# Changes to a minibinder against GldH

The target is the bacterial gliding motility lipoprotein GldH: MKIKFHYFLIVFVLFNSCLKKSKNVNFINIENDIWSVTDSLFFNFKDLDSEKKYFAQLTVKHKTDYYYQNLILFLQANNQIDTLNLQLAKKNGTWNGKGAGDTRFYSKTLKNLNFDKKDSICIVVNHAMRSANTNQIREIRGVSSVGLEIIKED

The starting minibinder is: MARRREAGDFDWSDREAIRKALAELMEYFTAGMSPEDRAEFEREFAELARRQKRGEVSLEERMAFFKRWSPKMPGVAYAEYLEALVAAARLQ

Co-folded model of the target and the binder:
């Protein structure tokens, strides 16, 4: 009896924590780890409180065979276009993201997004990689997914 | 092993670099357009960039603009168009 009551309390606490996070988090898989300039990632969030402020956390899941130190993204939200330069690795090649084996998770907090006091938002992400000797790198390899979490400011 | 290279070392504060990149993209976009279509595109794109700088262009409008013109610039990706729009808006 008492052991089952403690399990019930533990499950209840864990269940409430999961519910709070799952509604405003989306991950989009990149097929075969090949991300083309033609592949726009659409993140849709609904049931936002139009009277609250929000910020976002961007997460990049990538393989250790990702070639570059950085990942440059265009992020569109309402009337705003942001250019993000994510330093996935140090100059010596050490990854900044967390993980083990061939996978790393790099996260960045985005505090400057315009949610426009609406109850929903569509955020669109594209890669914007260029080399010094070319205008654009049309395909990049080694990014497995991109996640976006919308977090209410209290 | 070989050091990883940083891609995207393009200096978004260097107006001359931005102007050169934009000129190259605009030539790429308009290469297959008639003179009439090119003139219309360049006029409409310049106005879009001015409005984007002022924060007056919605996501829907940016996507609709590309959808309208993409048949006249086959092979151009949305992200390439977006790069040109960012460049043009910064030159405003």
């Amino acid at each position: 009896m008492k052991i089952k009551f403690h399990y019930f309390l533990i499950v209840f606490v864990l269940f409430n924590s999961c519910l709070k996070k799952s509604k405003n988090v989306n991950f989009i898989n990149i097929e075969n780890d090949i991300w083309s300039v033609t592949d726009s990632l659409f993140f849709n969030f609904k049931d936002l409180d139009s009277e609250k402020k929000y910020f976002a956390q961007l997460t990049v899941k990538h393989k250790t065979d990702y070639y570059y130190q950085n990942l440059i993204l265009f992020l569109q939200a309402n009337n705003q276009i942001d250019t993000l330069n994510l330093q996935l690795a140090k100059k010596n090649g050490t990854w900044n993201g967390k993980g083990a084996g061939d996978t790393r998770f790099y996260s960045k907090t985005l505090k400057n997004l315009n949610f426009d006091k609406k109850d929903s938002i569509c955020i669109v992400v594209n890669h914007a990689m260029r080399s010094a000797n070319t205008n654009q790198i049309r395909e990049i390899r080694g990014v497995s997914s991109v996640g976006l979490e919308i977090i209410k400011e209290d | 092993m070989a050091r990883r290279r940083e891609a995207g070392d393009f200096d978004w504060s260097d107006r001359e670099a931005i102007r050169k990149a934009l000129a190259e993209l605009m030539e790429y976009f308009t290469a297959g357009m008639s003179p009439e279509d090119r003139a219309e595109f360049e006029r409409e794109f310049a106005e879009l960039a001015r409005r984007q700088k002022r924060g007056e262009v919605s996501l829907e409008e940016r996507m609709a603009f590309f959808k309208r013109w993409s048949p006249k610039m086959p092979g151009v990706a949305y992200a390439e168009y977006l790069e040109a729009l960012v460049a043009a808006a910064r030159l405003q």

All structures are computer models, and every effect on binding is predicted from them rather than measured.

## R5A + R62L

R5A + R62L is predicted to impair binding severely. In the starting design, binder Arg62 on helix 3 hydrogen-bonds to target Gln76 and the Asn78 backbone and lies against Ile81, while loop residue Arg5 pairs backbones with target Gln69. Leucine cannot make arginine's side-chain bonds, but the variant has no reliable placement, so the cause is uncertain.

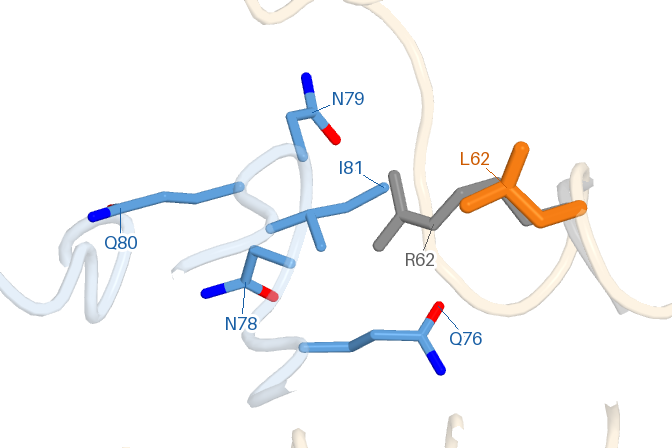
R62L overlaid on the earlier pose near target Gln76, Asn78 and Ile81, with the old side chain gray, the new orange and target residues blue. In every panel, a dashed line is a polar contact in that particular model; only those that persist from model to model count as bonds in the text.

## E24L + R62A + E80L

With E24L + R62A + E80L, predicted binding is greatly reduced. Binder Glu24 has no steady contact to lose, but the other changes remove Arg62's side chain and Glu80's salt bridge from helix 4 to target Arg138. Either loss might explain why the model finds no convincing pose.

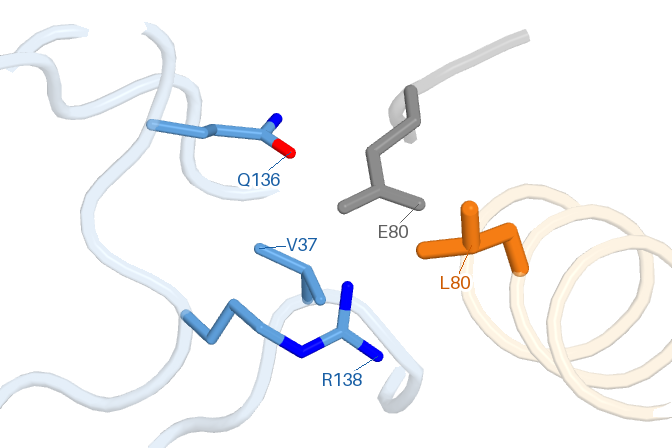
E80L overlaid on the earlier pose, with target Val37, Gln136 and Arg138.

## K20R + G55N

K20R + G55N is favored by the calculation and becomes the parent sequence. Binder position 20 stays off the interface, and Asn55 keeps glycine's backbone bond to target Asn79. The gains lie elsewhere: binder Arg5 now leans on and hydrogen-bonds to target Tyr67, and Arg62 reaches the Asn79 backbone. Any benefit seems indirect.

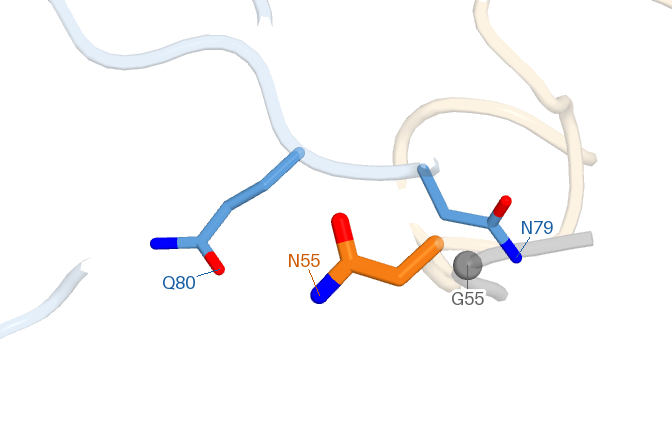
G55N beside target Asn79 and Gln80.

## E6N + E24R + R62H

The modelled interaction gets much weaker with E6N + E24R + R62H. The binder shifts, and none of the new residues holds a steady contact. Its Glu24 bond to target Thr134, present in this parent, disappears along with Arg62's network. Histidine may be too short to replace arginine here.

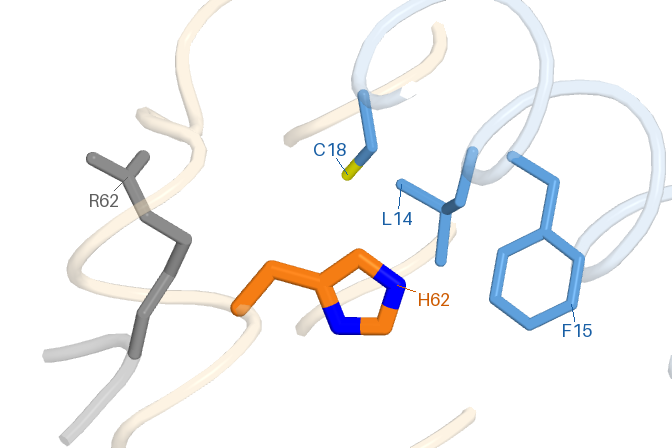
R62H with the old binder overlaid on the new pose, near target Leu14, Phe15 and Cys18.

## W12Y + R62F

W12Y + R62F sharply diminishes predicted binding and leaves the placement unresolved. In the parent, binder loop residue Trp12 rests on target Phe74. Tyrosine keeps an aromatic ring there, whereas phenylalanine at 62 has no side-chain donors for the target's Gln76 to Asn79 stretch, making it the likelier culprit.

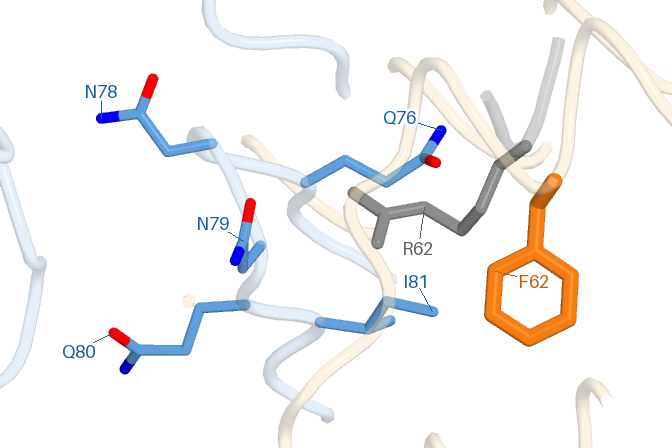
R62F overlaid on the earlier pose, with target Gln76, Asn78, Asn79 and Ile81.

## R3N + D9L + F10L + A77S

The calculation strongly disfavors R3N + D9L + F10L + A77S. Binder Leu9 gains contact with target Ile72, Ser77 keeps alanine's seat on Val37 and Thr38, and Asn3 only brushes the surface. However, Leu10 merely grazes target Arg130, where Phe10 lay against both it and Thr134. Binder Trp12 and Val86 also leave target Phe74, suggesting wider loosening.

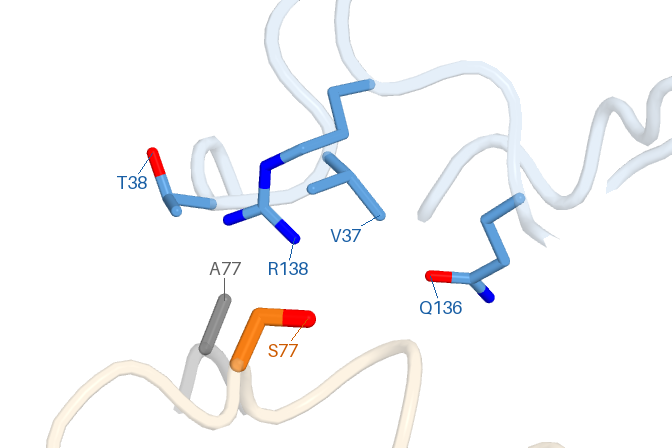
A77S with target Val37, Thr38, Gln136 and Arg138.

## A7E + E56R

Predicted binding falls steeply with A7E + E56R. Both binder loop positions are marginal before and after, 7 near target Asn70 and 56 near Asn79. Binder Arg5 trades its hold on target Tyr67 for contact with Trp95, but the contacts do not explain so large a drop.

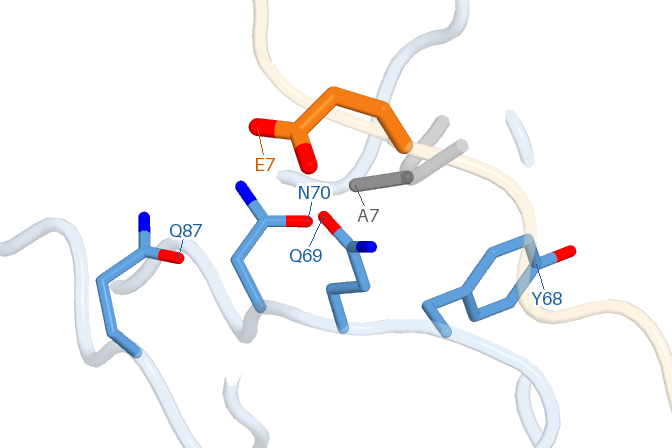
A7E among target Tyr68, Gln69, Asn70 and Gln87.

## R4A + R62Y

R4A + R62Y is predicted to weaken binding greatly, and no dependable pose emerges. Alanine removes the binder side chain that rested on target Gly93. Tyrosine at 62 offers a hydroxyl, but its rigid ring probably cannot reproduce arginine's spread of hydrogen bonds.

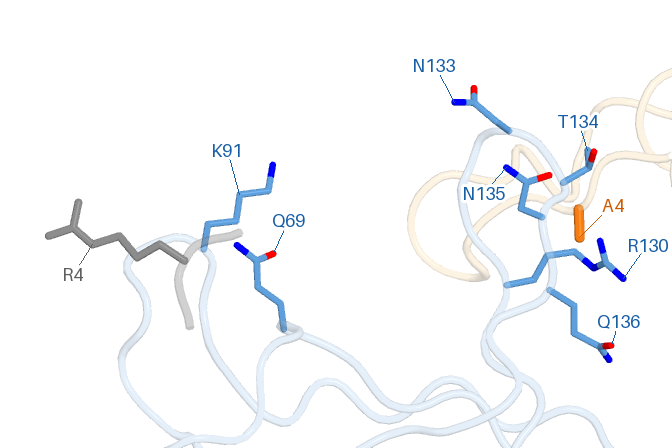
R4A overlaid on the earlier pose, with target Gln69, Lys91 and Arg130.

## W12F + A79E + E83L

For W12F + A79E + E83L, predicted binding is reduced. On helix 4, binder Leu83 still touches target Phe74 and Arg130 but loses the Arg130 salt bridge and the Gln136 hydrogen bond. Glu79 takes over both, while giving up alanine's contacts with target Val37 and Asn126. Binder Phe12 moves from target Phe74 to Thr83. Relocating the acid apparently does not compensate for the lost packing.

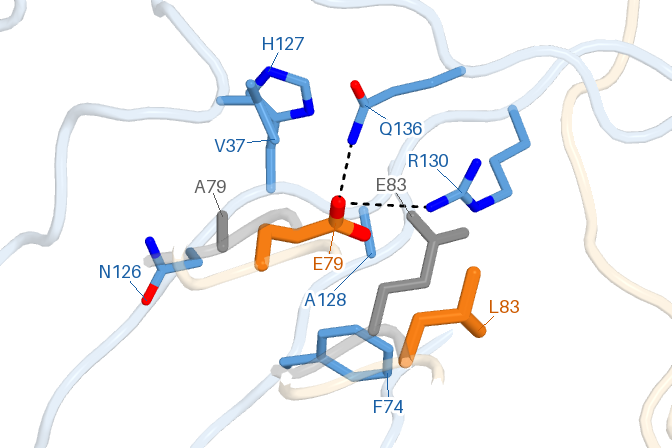
A79E and E83L with target Val37, Phe74, Asn126, Arg130 and Gln136.

## L59I + Y78R

L59I + Y78R makes the modelled interaction far weaker, with no trustworthy pose. In the parent, binder Leu59 on helix 3 sits against target Gln76, Cys122 and Val124, while Tyr78 on helix 4 touches and hydrogen-bonds to Gln76. Isoleucine's different branching or the loss of the ring could disturb this shared site.

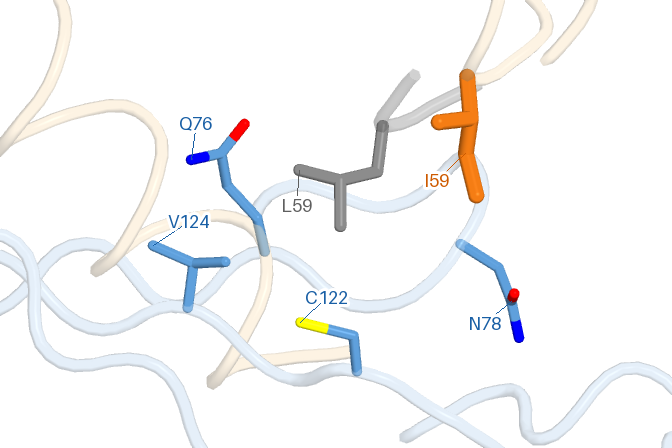
L59I overlaid on the earlier pose, with target Gln76, Asn78, Cys122 and Val124.

## E6R + L82P

E6R + L82P is heavily disfavored by the calculation, which cannot settle on a placement. Binder Glu6 only skims target Tyr68 in the parent, but Leu82 lies against Phe74, Gln76 and Ile81. Proline would shrink that hydrophobic contact and probably distort helix 4.

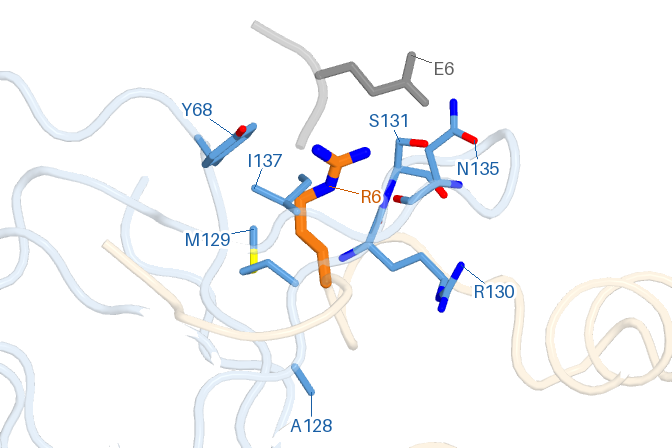
E6R overlaid on the earlier pose, with target Tyr68, Met129 and Arg130.

## F10A + L82K

A large loss of binding is predicted for F10A + L82K, again without a credible pose. Alanine removes the binder ring lying on target Arg130 and Thr134, and lysine brings a charge to the greasy Phe74 and Ile81 patch. Either could be responsible.

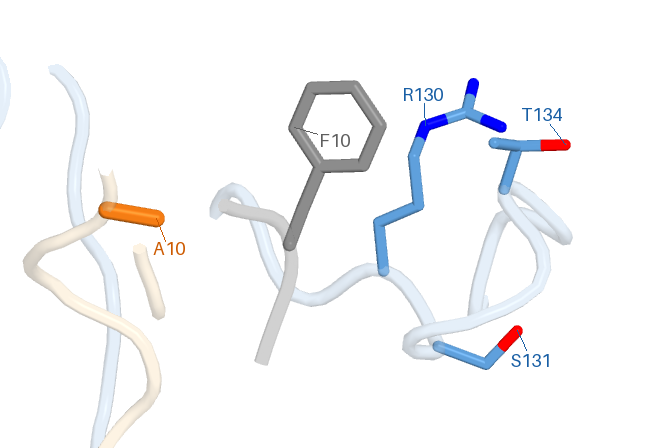
F10A overlaid on the earlier pose, with target Arg130, Ser131 and Thr134.

## R3P + R4Y + W12Y + A79G

R3P + R4Y + W12Y + A79G is predicted to boost binding, and all these changes enter the parent sequence. Where binder Trp12 touched only target Phe74, Tyr12 fits among Ile72, Phe74, Thr83 and Ala128 and hydrogen-bonds to the Ala128 backbone. Gly79 exchanges side-chain packing for a backbone bond with target Val37, perhaps by letting helix 4 approach more closely.

Near the binder's N-terminus, Pro3 stays peripheral and Tyr4 lies on target Lys91 instead of Gly93. Binder Arg5 swaps its bond to target Tyr67 for bonds to the Thr64 and Tyr66 backbones. No single change can be credited, though the gain suggests W12Y was not the main problem when paired with R62F.

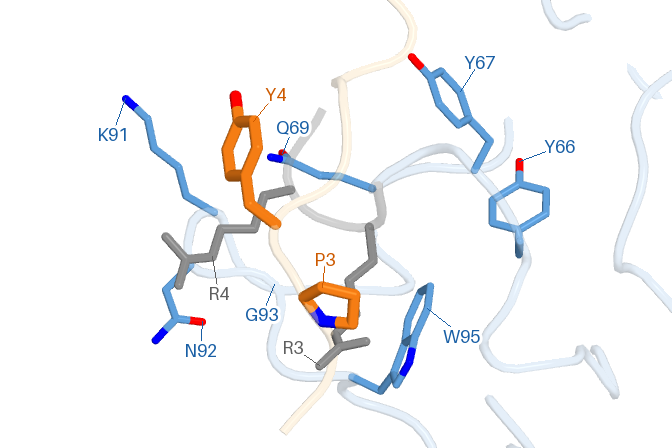
R4Y and R3P with target Tyr67, Lys91, Asn92 and Gly93.

## R5L + L82M + L85W

Predicted binding is much reduced by R5L + L82M + L85W. Binder Leu5 still nestles against target Tyr67, Tyr68 and Trp95 but cannot bond to the Thr64 and Tyr66 backbones, suggesting that packing alone is insufficient here. On helix 4, Met82 loses target Ile81, and Trp85 gives up leucine's faint contact with it.

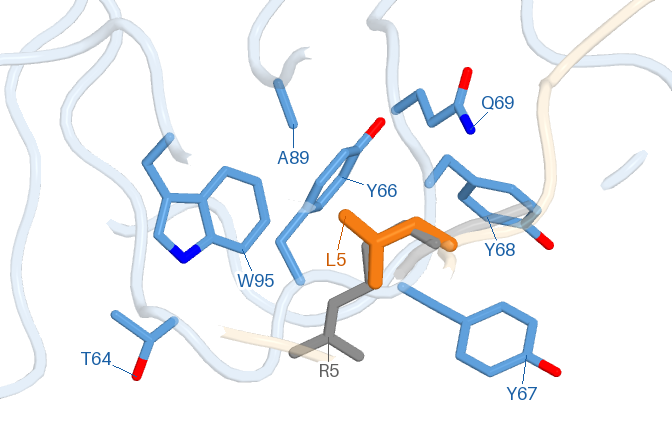
R5L with target Thr64, Tyr66, Tyr67, Tyr68 and Trp95.

## Y4P + S58D + L59F

Y4P + S58D + L59F is predicted to impair binding substantially. Binder Phe59 reaches target Phe42 but loses Cys122 and the backbone bond to Asn78, so the ring may fit less well than leucine. Position 58 remains marginal. Pro4 largely leaves target Lys91, and nearby binder Glu6 loses its backbone pairing with Gln69.

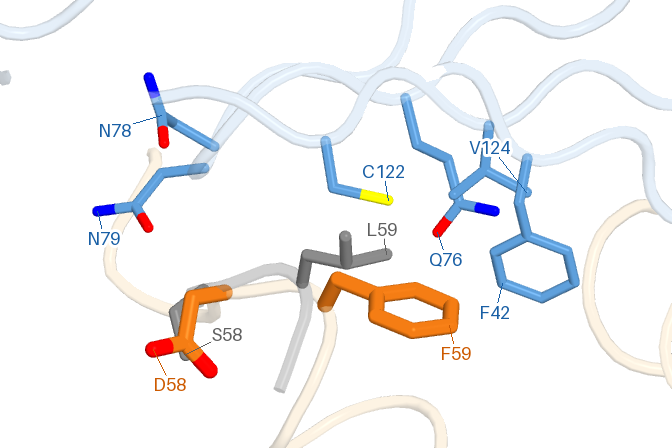
L59F and S58D with target Phe42, Gln76, Asn78, Cys122 and Val124.

## P3K + R5N + R62H

With P3K + R5N + R62H, the modelled interaction weakens dramatically. Binder Lys3 finds target Tyr67, but Asn5 only brushes Gln69, and His62 only grazes Gln76 and Ile81. The hydrogen bonds of both arginines vanish, suggesting that these sites need reach as well as polarity.

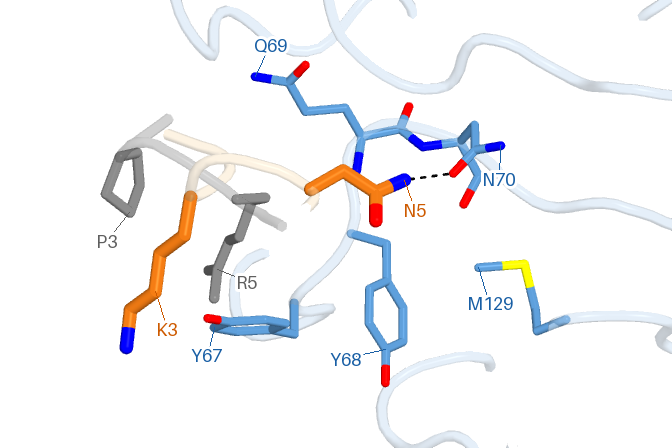
R5N and P3K with the old binder overlaid on the new pose, near target Tyr67, Tyr68 and Gln69.

## A17Q + E83D + A87M

Predicted binding is improved by A17Q + E83D + A87M, which is carried forward. Binder Asp83 keeps the salt bridge to target Arg130, the bond to Gln136 and the contact with Phe74, though it no longer packs against Arg130. Gln17 lightly meets target Ala132 and Thr134, and Met87 makes no steady contact. The shorter acid evidently suffices, but the contacts leave the gain unexplained.

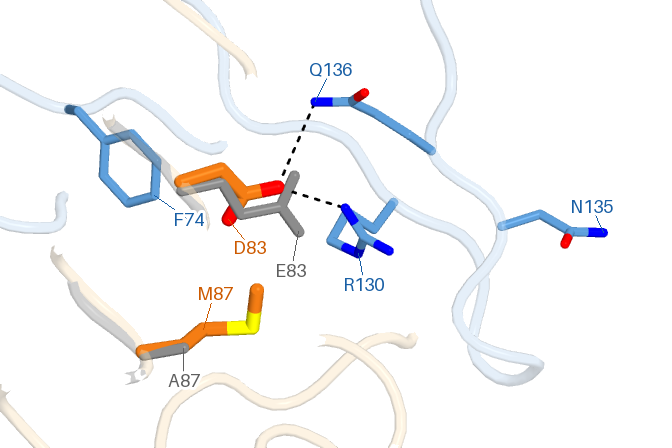
E83D and A87M with target Phe74, Arg130, Asn135 and Gln136.

## E6Y + Y12F + E56D

The calculation disfavors E6Y + Y12F + E56D. Binder Phe12 keeps its packing but, lacking a hydroxyl, loses the bond to the target's Ala128 backbone. Tyr6 rests on target Tyr67 and Tyr68 in place of backbone bonds to Tyr67 and Gln69, and binder Arg5 loses its Tyr66 bond. Position 56 stays peripheral. The lost hydrogen bonds probably matter more than the added ring contact.

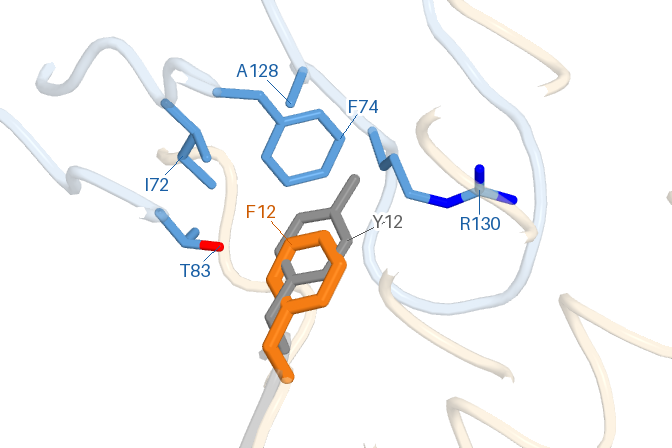
Y12F with target Ile72, Phe74, Thr83 and Ala128.

## The resulting design

The best design carries R3P + R4Y + W12Y + A17Q + K20R + G55N + A79G + E83D + A87M. Its interface is confidently modelled, and its predicted binding is far better than at the start.

Its sequence is: MAPYREAGDFDYSDREQIRRALAELMEYFTAGMSPEDRAEFEREFAELARRQKRNEVSLEERMAFFKRWSPKMPGVAYGEYLDALVMAARLQ

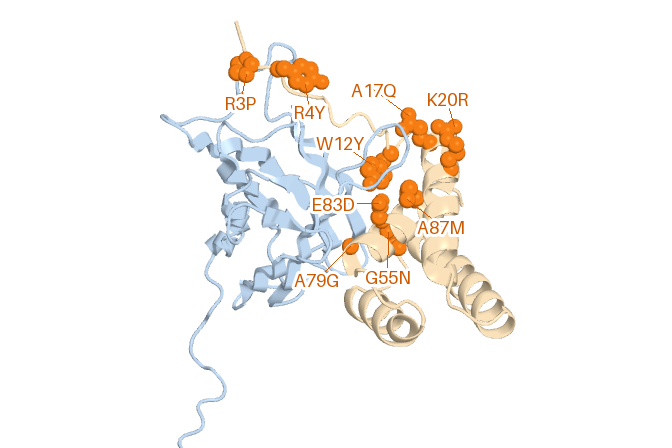
The whole final complex, with the target pale blue, the binder pale orange and side chains that differ from the start as orange spheres.

## What the predictions favor against GldH

Because changes came in groups, these preferences are inferences. The predictions favor long hydrogen-bond donors at two binder positions: Arg62, for target Gln76 and the Asn78 and Asn79 backbones, and Arg5, for the Thr64 and Tyr66 backbones. Every variant replacing either fares much worse.

On the target's strands, they favor leucine at binder 59, against Cys122 and Val124, and at 82, against Phe74 and Ile81. Rings suit binder 10, along target Arg130, and 78, by Gln76. At 12, tyrosine offers both packing and a bond to target Ala128. Helix 4 does best with glycine at 79, close to target Val37, and acids at 80 and 83, facing Arg138 and Arg130.

The calculations argue against shorter or aromatic substitutes for the arginines, reshaping either leucine, putting charge or proline at 82, shrinking Phe10, and trading the N-terminal loop's hydrogen bonds for packing alone.